Substitutions in a minibinder against a Nocardia YdcF family protein

The target is a YdcF family protein from an unclassified Nocardia.

Target sequence: MTSDEPLVVPKFEFHGPNTAIVVLGHGFLSGGAMCPESISRLRTGYVQALLAPASPIVVAGGHAARGSVAGGHAARGSAEAAAMACWLIAVGMVAERVHVAPPDVDNAVGAARSSARLLRAIGIREAVIISSAHHIERAAEVLAATGIEVVGTVTPDQVPPLAWKTI

Starting binder: MSQEEVEARLISILRFLIREAKEHPSGEDYEEPAEEILEYFLEVVSELAKKFPGIDKEEMEKNITEKFEELLAQ

In silico complex, binder last:
Amino acid sequence: MTSDEPLVVPKFEFHGPNTAIVVLGHGFLSGGAMCPESISRLRTGYVQALLAPASPIVVAGGHAARGSVAGGHAARGSAEAAAMACWLIAVGMVAERVHVAPPDVDNAVGAARSSARLLRAIGIREAVIISSAHHIERAAEVLAATGIEVVGTVTPDQVPPLAWKTI
Amino acid sequence: MSQEEVEARLISILRFLIREAKEHPSGEDYEEPAEEILEYFLEVVSELAKKFPGIDKEEMEKNITEKFEELLAQ
């Protein structure tokens, strides 16, 4: 946490059931725990889900857990996305709102592409994307290329105050 | 959407953030971070009242502040 960053005014747009909240993971630490950036994105997504309670939430990560069984389709599912879903449910999300995007290439583009395929399969064409500032424009481009309208972007620094800084 | 519905959504977020502040693993005094949470929510209310004329800013500020104090006193 850096104390030098300015206070960022939060986004408070209210979305409905035809707009999904898409949380893009950042990976695991070497010990197998989700990295702090992934947790920050999940926290951001949970806040957005409380603002827009009718919206489904999609979690996407590209990493298989270390020690996954080689060659098995179920074992090769996205361990990061599954961990992300568990985190949301543990903090209070209704499980039926949480959609787990299947694995793709291990990068931000793959996570966004997998999210887009899931959204199209469930009939949703609008998304609010949650990622870091570095990746969020590229993720938005990937979703837009599949016909998903990106109606908002939220970064973890836009959710309050345990990350807030005094300048 | 009604003011009551907006307040309920904001209160749900407030409850989550206050719980998070109280459960901080450092054992630090959470009252200062909690006051920063309240300041954040009062800014959100101010912005919502500018966007949505049906929102009674002063009533919403009162309701949010009362809930904040209730949650903090737990």

All structures here are modelled, so every effect on binding is a prediction, not a measurement.

1. How do the binder substitutions Pro25→Tyr and Glu36→Ser affect the bound state? Result: It is predicted to be stabilised, and this mutant becomes the current lead. Neither old residue has a lasting hold on the target. Now Tyr25, in a loop, grazes target Trp164, Ser36 in helix 2 brushes target Leu162, and binder Glu43 meets target Pro10. Reaching this hydrophobic loop of the target may help, though neither substitution can be credited alone.

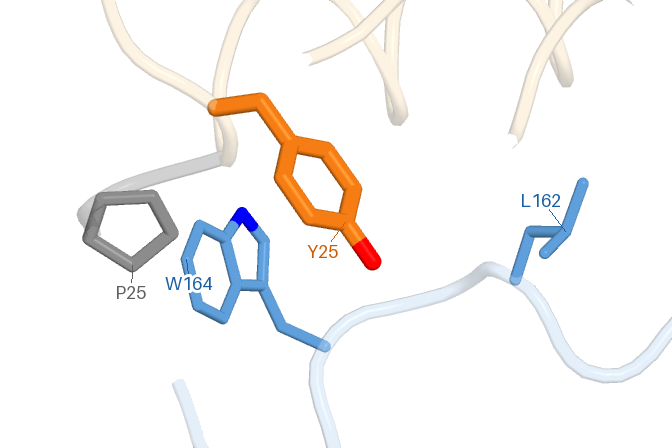
Pro25→Tyr near target Leu162 and Trp164, with the old binder overlaid on the new pose (old side chain gray, new orange, target residues blue). The close-ups each come from a single predicted structure, whose polar contacts are dashed; a bond that most other predictions lack is treated as absent in the text.

2. Is the mutant with Phe16→Met and Ile37→Gln a gain, a loss or neutral for binding? Result: A large predicted loss. In the current lead, Phe16 on helix 1 lies against target Arg43, Tyr46 and Val47, and Ile37 against target Leu162. The mutant cannot be placed reliably, perhaps because flexible methionine lacks the ring's broad face and polar glutamine suits leucine poorly.

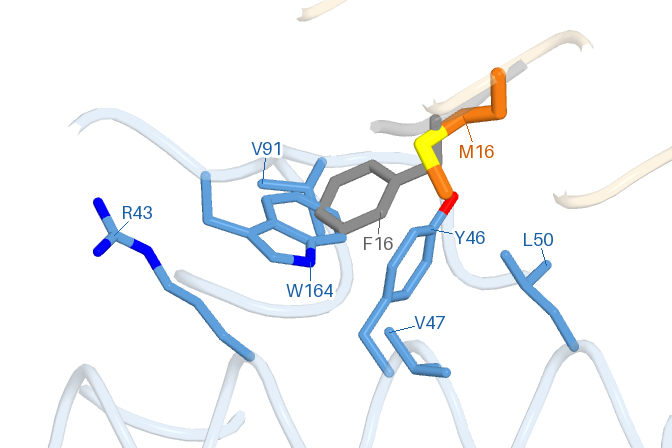
Phe16→Met with target Arg43, Tyr46, Val47 and Leu50.

3. Where does the mutant with Glu5→Asp, Phe16→Tyr and Phe52→Ile land relative to the current lead? Result: Far below it in predicted binding. Glu5 has no regular partner, but Phe16 sits against the target helix and binder Phe52 touches target Phe14. No dependable complex emerges. An awkwardly placed hydroxyl at 16 or the missing ring at 52 could be responsible.

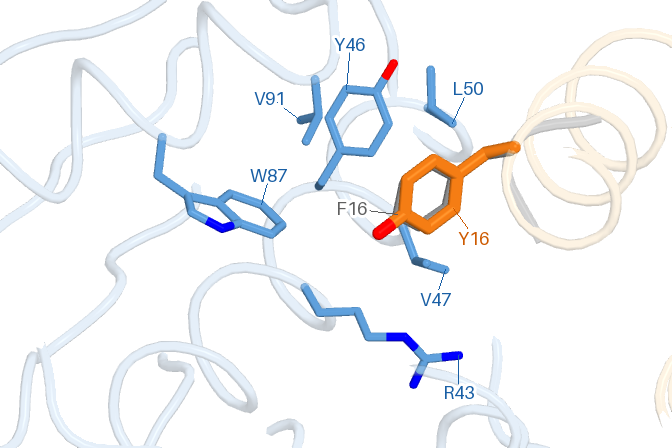
Phe16→Tyr overlaid on the earlier design's pose, with target Arg43, Tyr46 and Val47.

4. What do Ser12→Ala, Ile13→Val and Glu39→Gly do to the bound state? Result: It is stabilised in the model, and this mutant takes over as the current lead. Ala12 keeps serine's contact with target Leu50, while Val13 keeps target Val47, Leu50 and Leu51 and adds target Phe12. Position 39 stays clear of the target. Binder Arg9, Phe16 and Glu20 gain target Phe14, Leu50 and Leu162, respectively, although binder Glu43 leaves target Pro10. Small nonpolar side chains may let helix 1 settle more snugly.

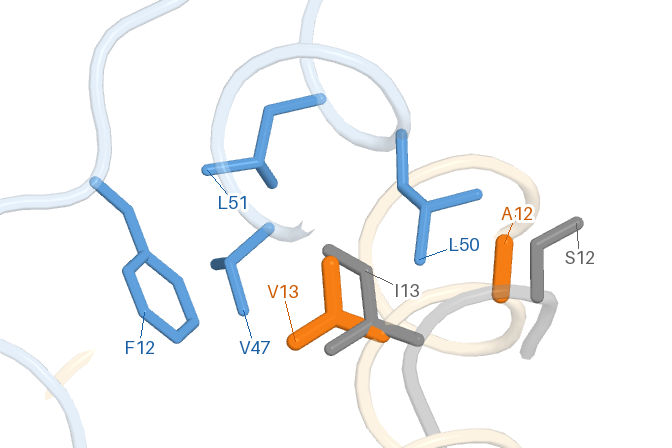
Ile13→Val and Ser12→Ala with target Phe12, Val47, Leu50 and Leu51.

5. Do Met1→Ile and Leu10→Ile amount to a gain, a loss or no change? Result: A predicted loss. Ile1 still touches target Phe14, but Ile10 gives up leucine's contact with target Phe12 and only skims target Leu51. Binder Ala12 also parts from target Leu50, and Val13 from target Phe12. Isoleucine branches nearer the backbone, which may disturb the seating of helix 1.

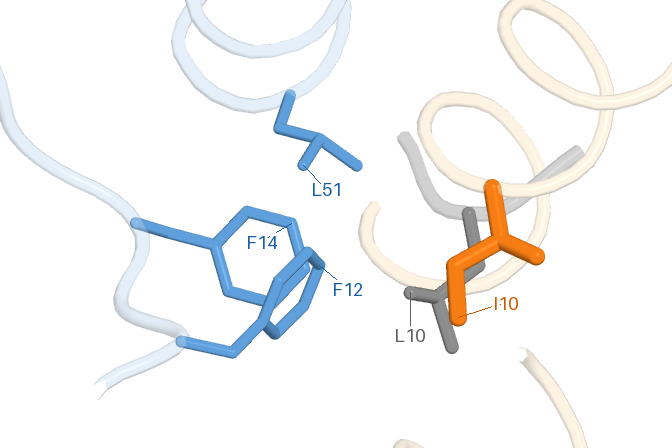
Leu10→Ile with target Phe12, Phe14 and Leu51.

6. How does the mutant with Met1→Val, Phe16→Val and Leu48→Tyr compare with the current lead? Result: Its predicted binding falls far below. Met1 and Leu48 both touch target Phe14 in the current lead, and Phe16 spans target Arg43, Tyr46, Val47 and Leu50. The mutant's placement is uncertain. Valine is probably too short to cover that span, though the other substitutions may share the blame.

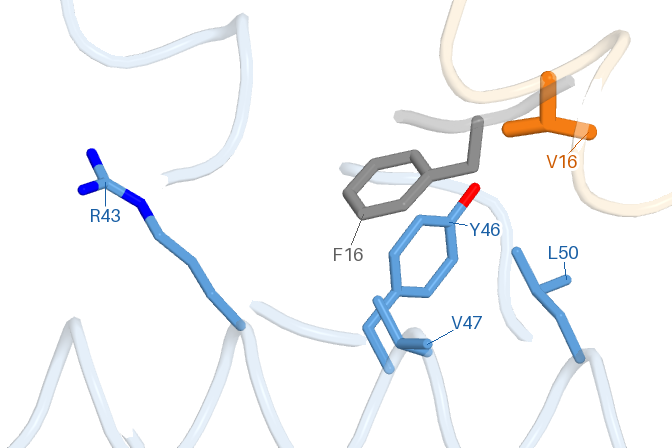
Phe16→Val with target Arg43, Tyr46, Val47 and Leu50.

7. What is the impact of Val13→Thr, Phe16→Leu and Gly39→Ser on the bound state? Result: It is predicted to be strongly destabilised. Gly39 has no settled contact to lose, whereas Val13 and Phe16 lie at the centre of the interface, and the model finds no convincing arrangement without them. Threonine would bring a hydroxyl among target Phe12, Val47, Leu50 and Leu51, and leucine would remove the ring at 16. Either could be costly.

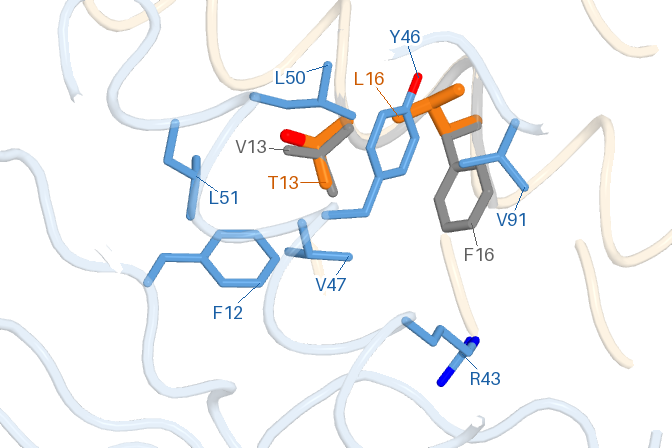
Val13→Thr and Phe16→Leu overlaid on the earlier design's pose, with target Phe12, Tyr46, Val47, Leu50 and Leu51.

8. Is the combination of Tyr25→His, Phe41→Leu and Asn63→Ile a gain, a loss or neutral? Result: Roughly neutral for predicted binding, so the current lead stays. Position 25 trades glancing contact with target Leu162 and Ala163 for a touch on target Thr166, position 41 loses target Phe12, and position 63 remains uninvolved. The binder repositions: its Leu10 and Val13 leave target Phe12, and its Glu20 leaves target Leu162. In possible compensation, binder Leu17 reaches target Val47, while binder His24 and Tyr40 hydrogen-bond to target Arg43 and the target Lys11 backbone, respectively.

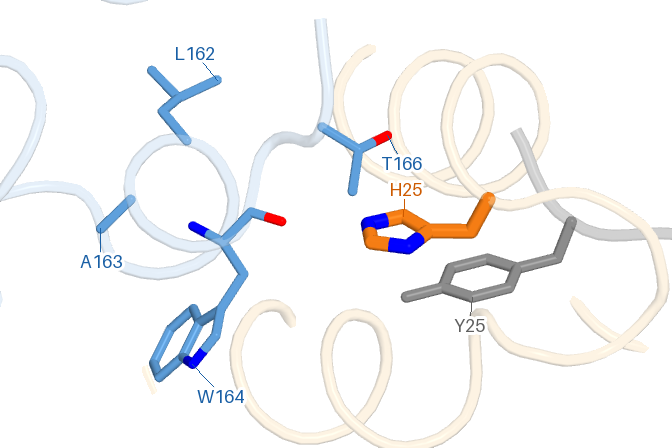
Tyr25→His with target Leu162, Ala163, Trp164 and Thr166.

9. Where do Arg9→Phe and Glu47→Val place the binder against the current lead? Result: Far beneath it, by prediction. Arg9 on helix 1 rests against target Phe14, Leu51 and Pro53 and hydrogen-bonds to the backbone of that leucine, while Glu47 has no consistent partner. No trustworthy binding mode remains. A phenyl ring cannot supply the hydrogen bond, which makes position 9 the likelier cause.

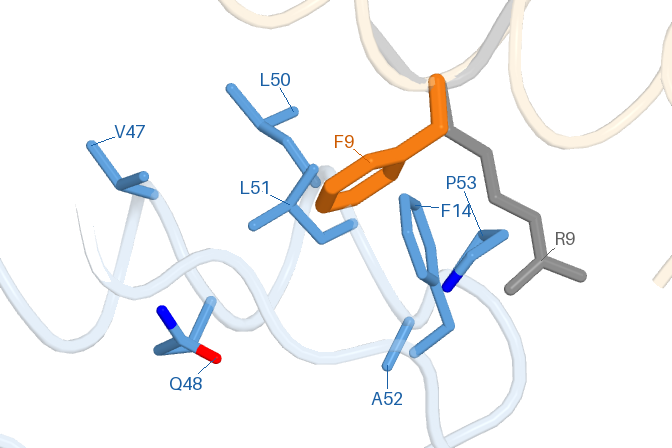
Arg9→Phe overlaid on the earlier design's pose, with target Phe14, Leu51 and Pro53.

10. How does the bound state respond to Glu32→Arg and Leu48→Met? Result: It is predicted to be stabilised, making this mutant the current lead. On helix 2, Arg32 lightly touches target Trp164, where glutamate had no steady partner, and Met48 keeps leucine's contact with target Phe14. Binder Tyr40 gains target Leu7. Arginine and methionine both tend to sit well beside aromatic rings, but these modest contact changes do not show which matters.

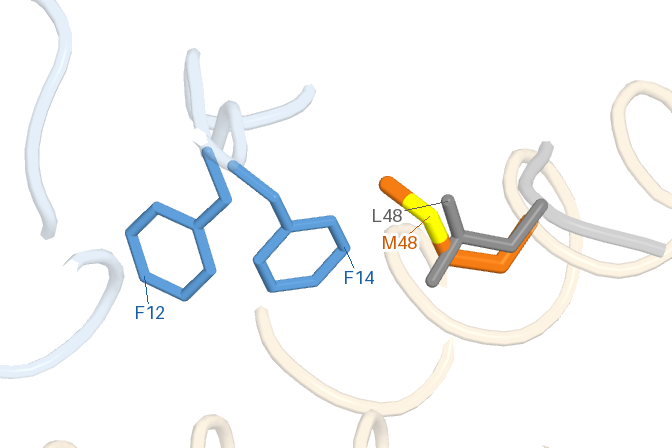
Leu48→Met with target Phe12 and Phe14.

11. Would you label the mutant with Arg9→Glu and Arg19→Lys a gain, a loss or neutral? Result: A large computed loss. In the current lead, binder Arg9 and Arg19 hydrogen-bond to the target backbone at Leu51 and Val91, respectively. The mutant has no well-defined position on the target. Glutamate cannot donate to a backbone carbonyl, and lysine has less reach and fewer donors than arginine, so both bonds may suffer.

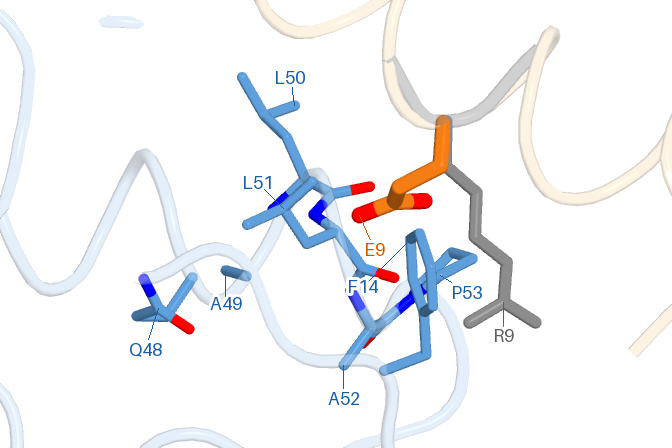
Arg9→Glu overlaid on the earlier design's pose, with target Phe14, Leu51 and Pro53.

12. Where does the mutant with Glu43→Gln and Val44→Ala stand beside the current lead? Result: Below it in predicted binding. Position 43 moves from target Leu7 and Val9 to target Pro10, while Ala44 retains valine's partners, target Pro10 and Phe12. Binder Tyr40 exchanges target Leu7 and Pro161 for target Phe12 and a hydrogen bond to the target Gln158 backbone, and binder Val13 loses target Phe12. Helix 2 seems to grip the target's N-terminal loop less fully.

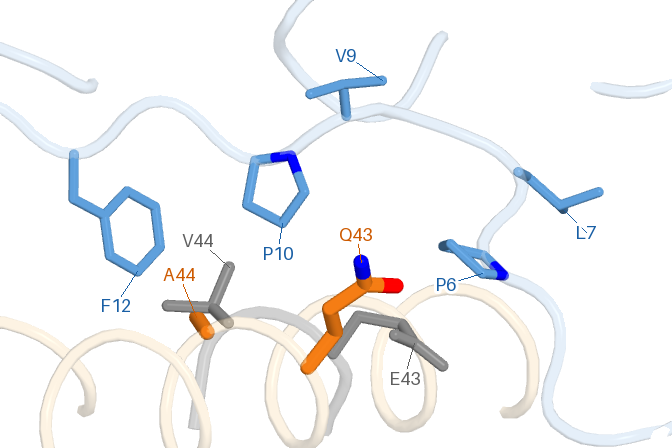
Val44→Ala and Glu43→Gln with target Leu7, Val9, Pro10 and Phe12.

13. What effect do Ala12→Leu and Phe16→Trp have on the bound state? Result: It is destabilised in the model. Trp16 keeps phenylalanine's partners and adds target Val91, yet Leu12 makes only faint contact with target Leu50, against which alanine sat firmly. Binder Val13 loses target Phe12. The added bulk may prop helix 1 away from the surface, so a longer reach need not mean a better fit.

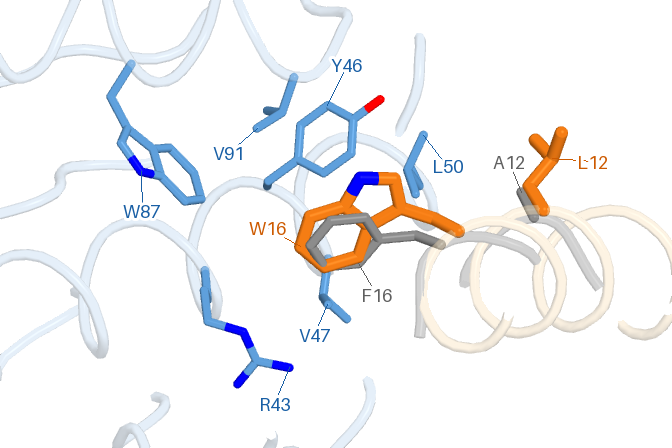
Phe16→Trp and Ala12→Leu with target Arg43, Tyr46, Val47, Leu50 and Val91.

14. Does pairing Leu10→Ile with Glu20→Ala give a gain, a loss or no change? Result: A large predicted loss. Ile10 again swaps target Phe12 for a graze on target Leu51, and Ala20 forfeits both the salt bridge to target Arg43 and contact with target Leu162. The binder moves, its Tyr40 gaining target Val159 while its Val13, Leu17 and Arg19 lose target Phe12, Pro160 and Val91, respectively. The steeper fall than in mutant 5 suggests the salt bridge matters, though the backgrounds differ.

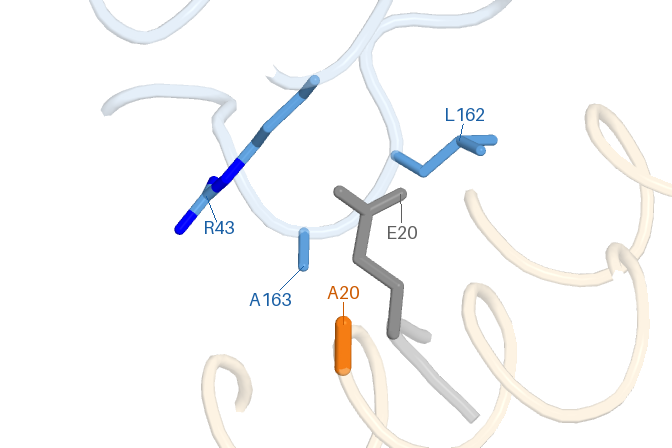
Glu20→Ala with target Arg43, Leu162 and Ala163.

15. How does the mutant with Leu17→Val, Gly39→Tyr and Tyr40→Phe rank against the current lead? Result: Far lower in predicted binding. Val17 loses leucine's contact with target Pro160 and just brushes target Leu162. Positions 39 and 40 both leave target Leu7, though Phe40 keeps target Pro10, Pro160 and Pro161 and adds target Phe12 and Val159. Binder Phe16 and Glu20 no longer rest against target Arg43, hinting that this end of helix 1 has loosened.

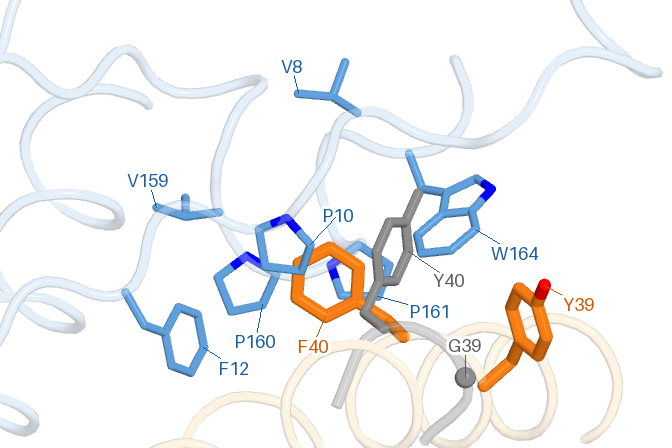
Tyr40→Phe and Gly39→Tyr with target Pro10, Phe12, Val159, Pro160 and Pro161.

16. What happens to the bound state with Arg9→His and Leu17→His? Result: Strong destabilisation is predicted. The model gives no reliable complex. Histidine is probably too short to reproduce Arg9's bond to the target Leu51 backbone, and it may be too polar to replace Leu17 against target Pro160.

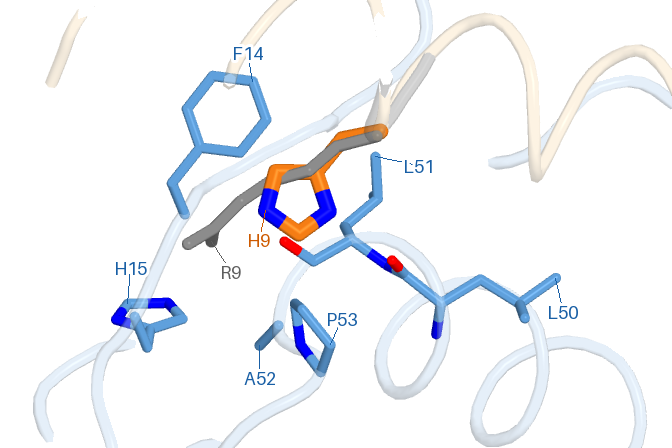
Arg9→His overlaid on the earlier design's pose, with target Phe14, Leu51 and Pro53.

17. Is the mutant with Arg9→Trp and Met48→Tyr a gain, a loss or neutral? Result: A large predicted loss. Both original residues touch target Phe14, and with bulky rings in their place the binder's position is unresolved. Every replacement of Arg9 fares this way, suggesting that its long chain and hydrogen-bonding tip are needed together, although none is tested alone.

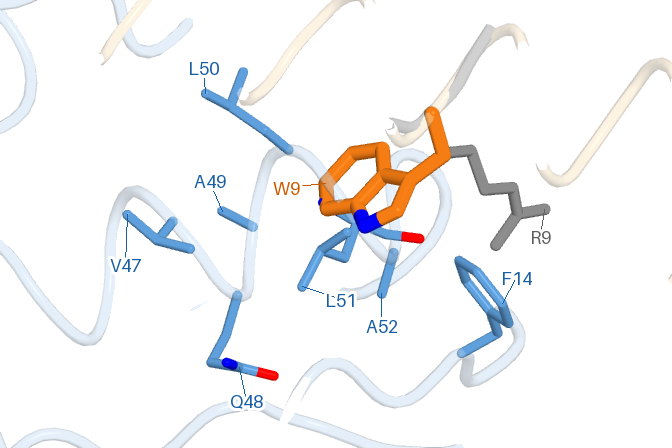
Arg9→Trp overlaid on the earlier design's pose, with target Phe14, Leu50 and Leu51.

The best design overall is mutant 10, which carries Ser12→Ala, Ile13→Val, Pro25→Tyr, Glu32→Arg, Glu36→Ser, Glu39→Gly and Leu48→Met. It has a confidently modelled interface and is predicted to bind far better than the starting binder.

Final binder: MSQEEVEARLIAVLRFLIREAKEHYSGEDYERPAESILGYFLEVVSEMAKKFPGIDKEEMEKNITEKFEELLAQ

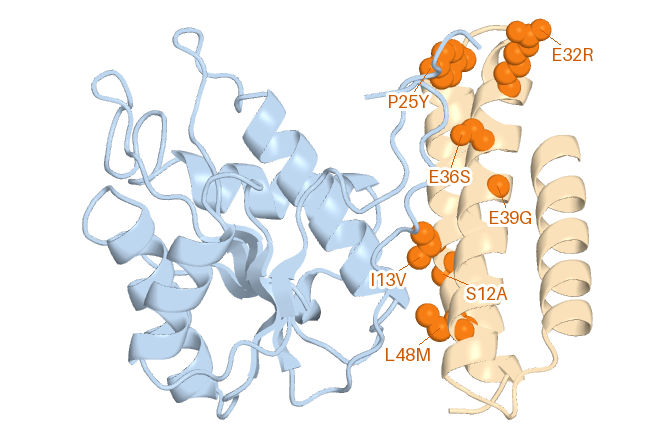
The whole final complex, with the target pale blue, the binder pale orange and side chains that differ from the start as orange spheres.

On binder helix 1, the predictions favor small nonpolar Ala12 and Val13 against the target's Val47, Leu50 and Leu51 patch, with Phe16 extending to target Arg43 and Tyr46. Leucines at 10 and 17 suit target Phe12 and Pro160, respectively. Polar anchors flank this core: binder Arg9 and Arg19 bond to the target backbone at Leu51 and Val91, and binder Glu20 pairs with target Arg43.

On helix 2, they favor Tyr40 against the target's prolines, Glu43 beside target Leu7 and Val9, nonpolar Val44 at target Pro10 and Phe12, and Met48 at target Phe14. Binder Tyr25 hydrogen-bonds to the target backbone at Leu162 and Trp164 in the final model, though a mutant with histidine there comes out about level.

They disfavor replacing binder Arg9 or Phe16, removing the charge at 20, and introducing isoleucine at 10, bulk at 12, polarity at 13 or 17, or tyrosine at 48. Because substitutions always come in groups, each of these preferences is an inference.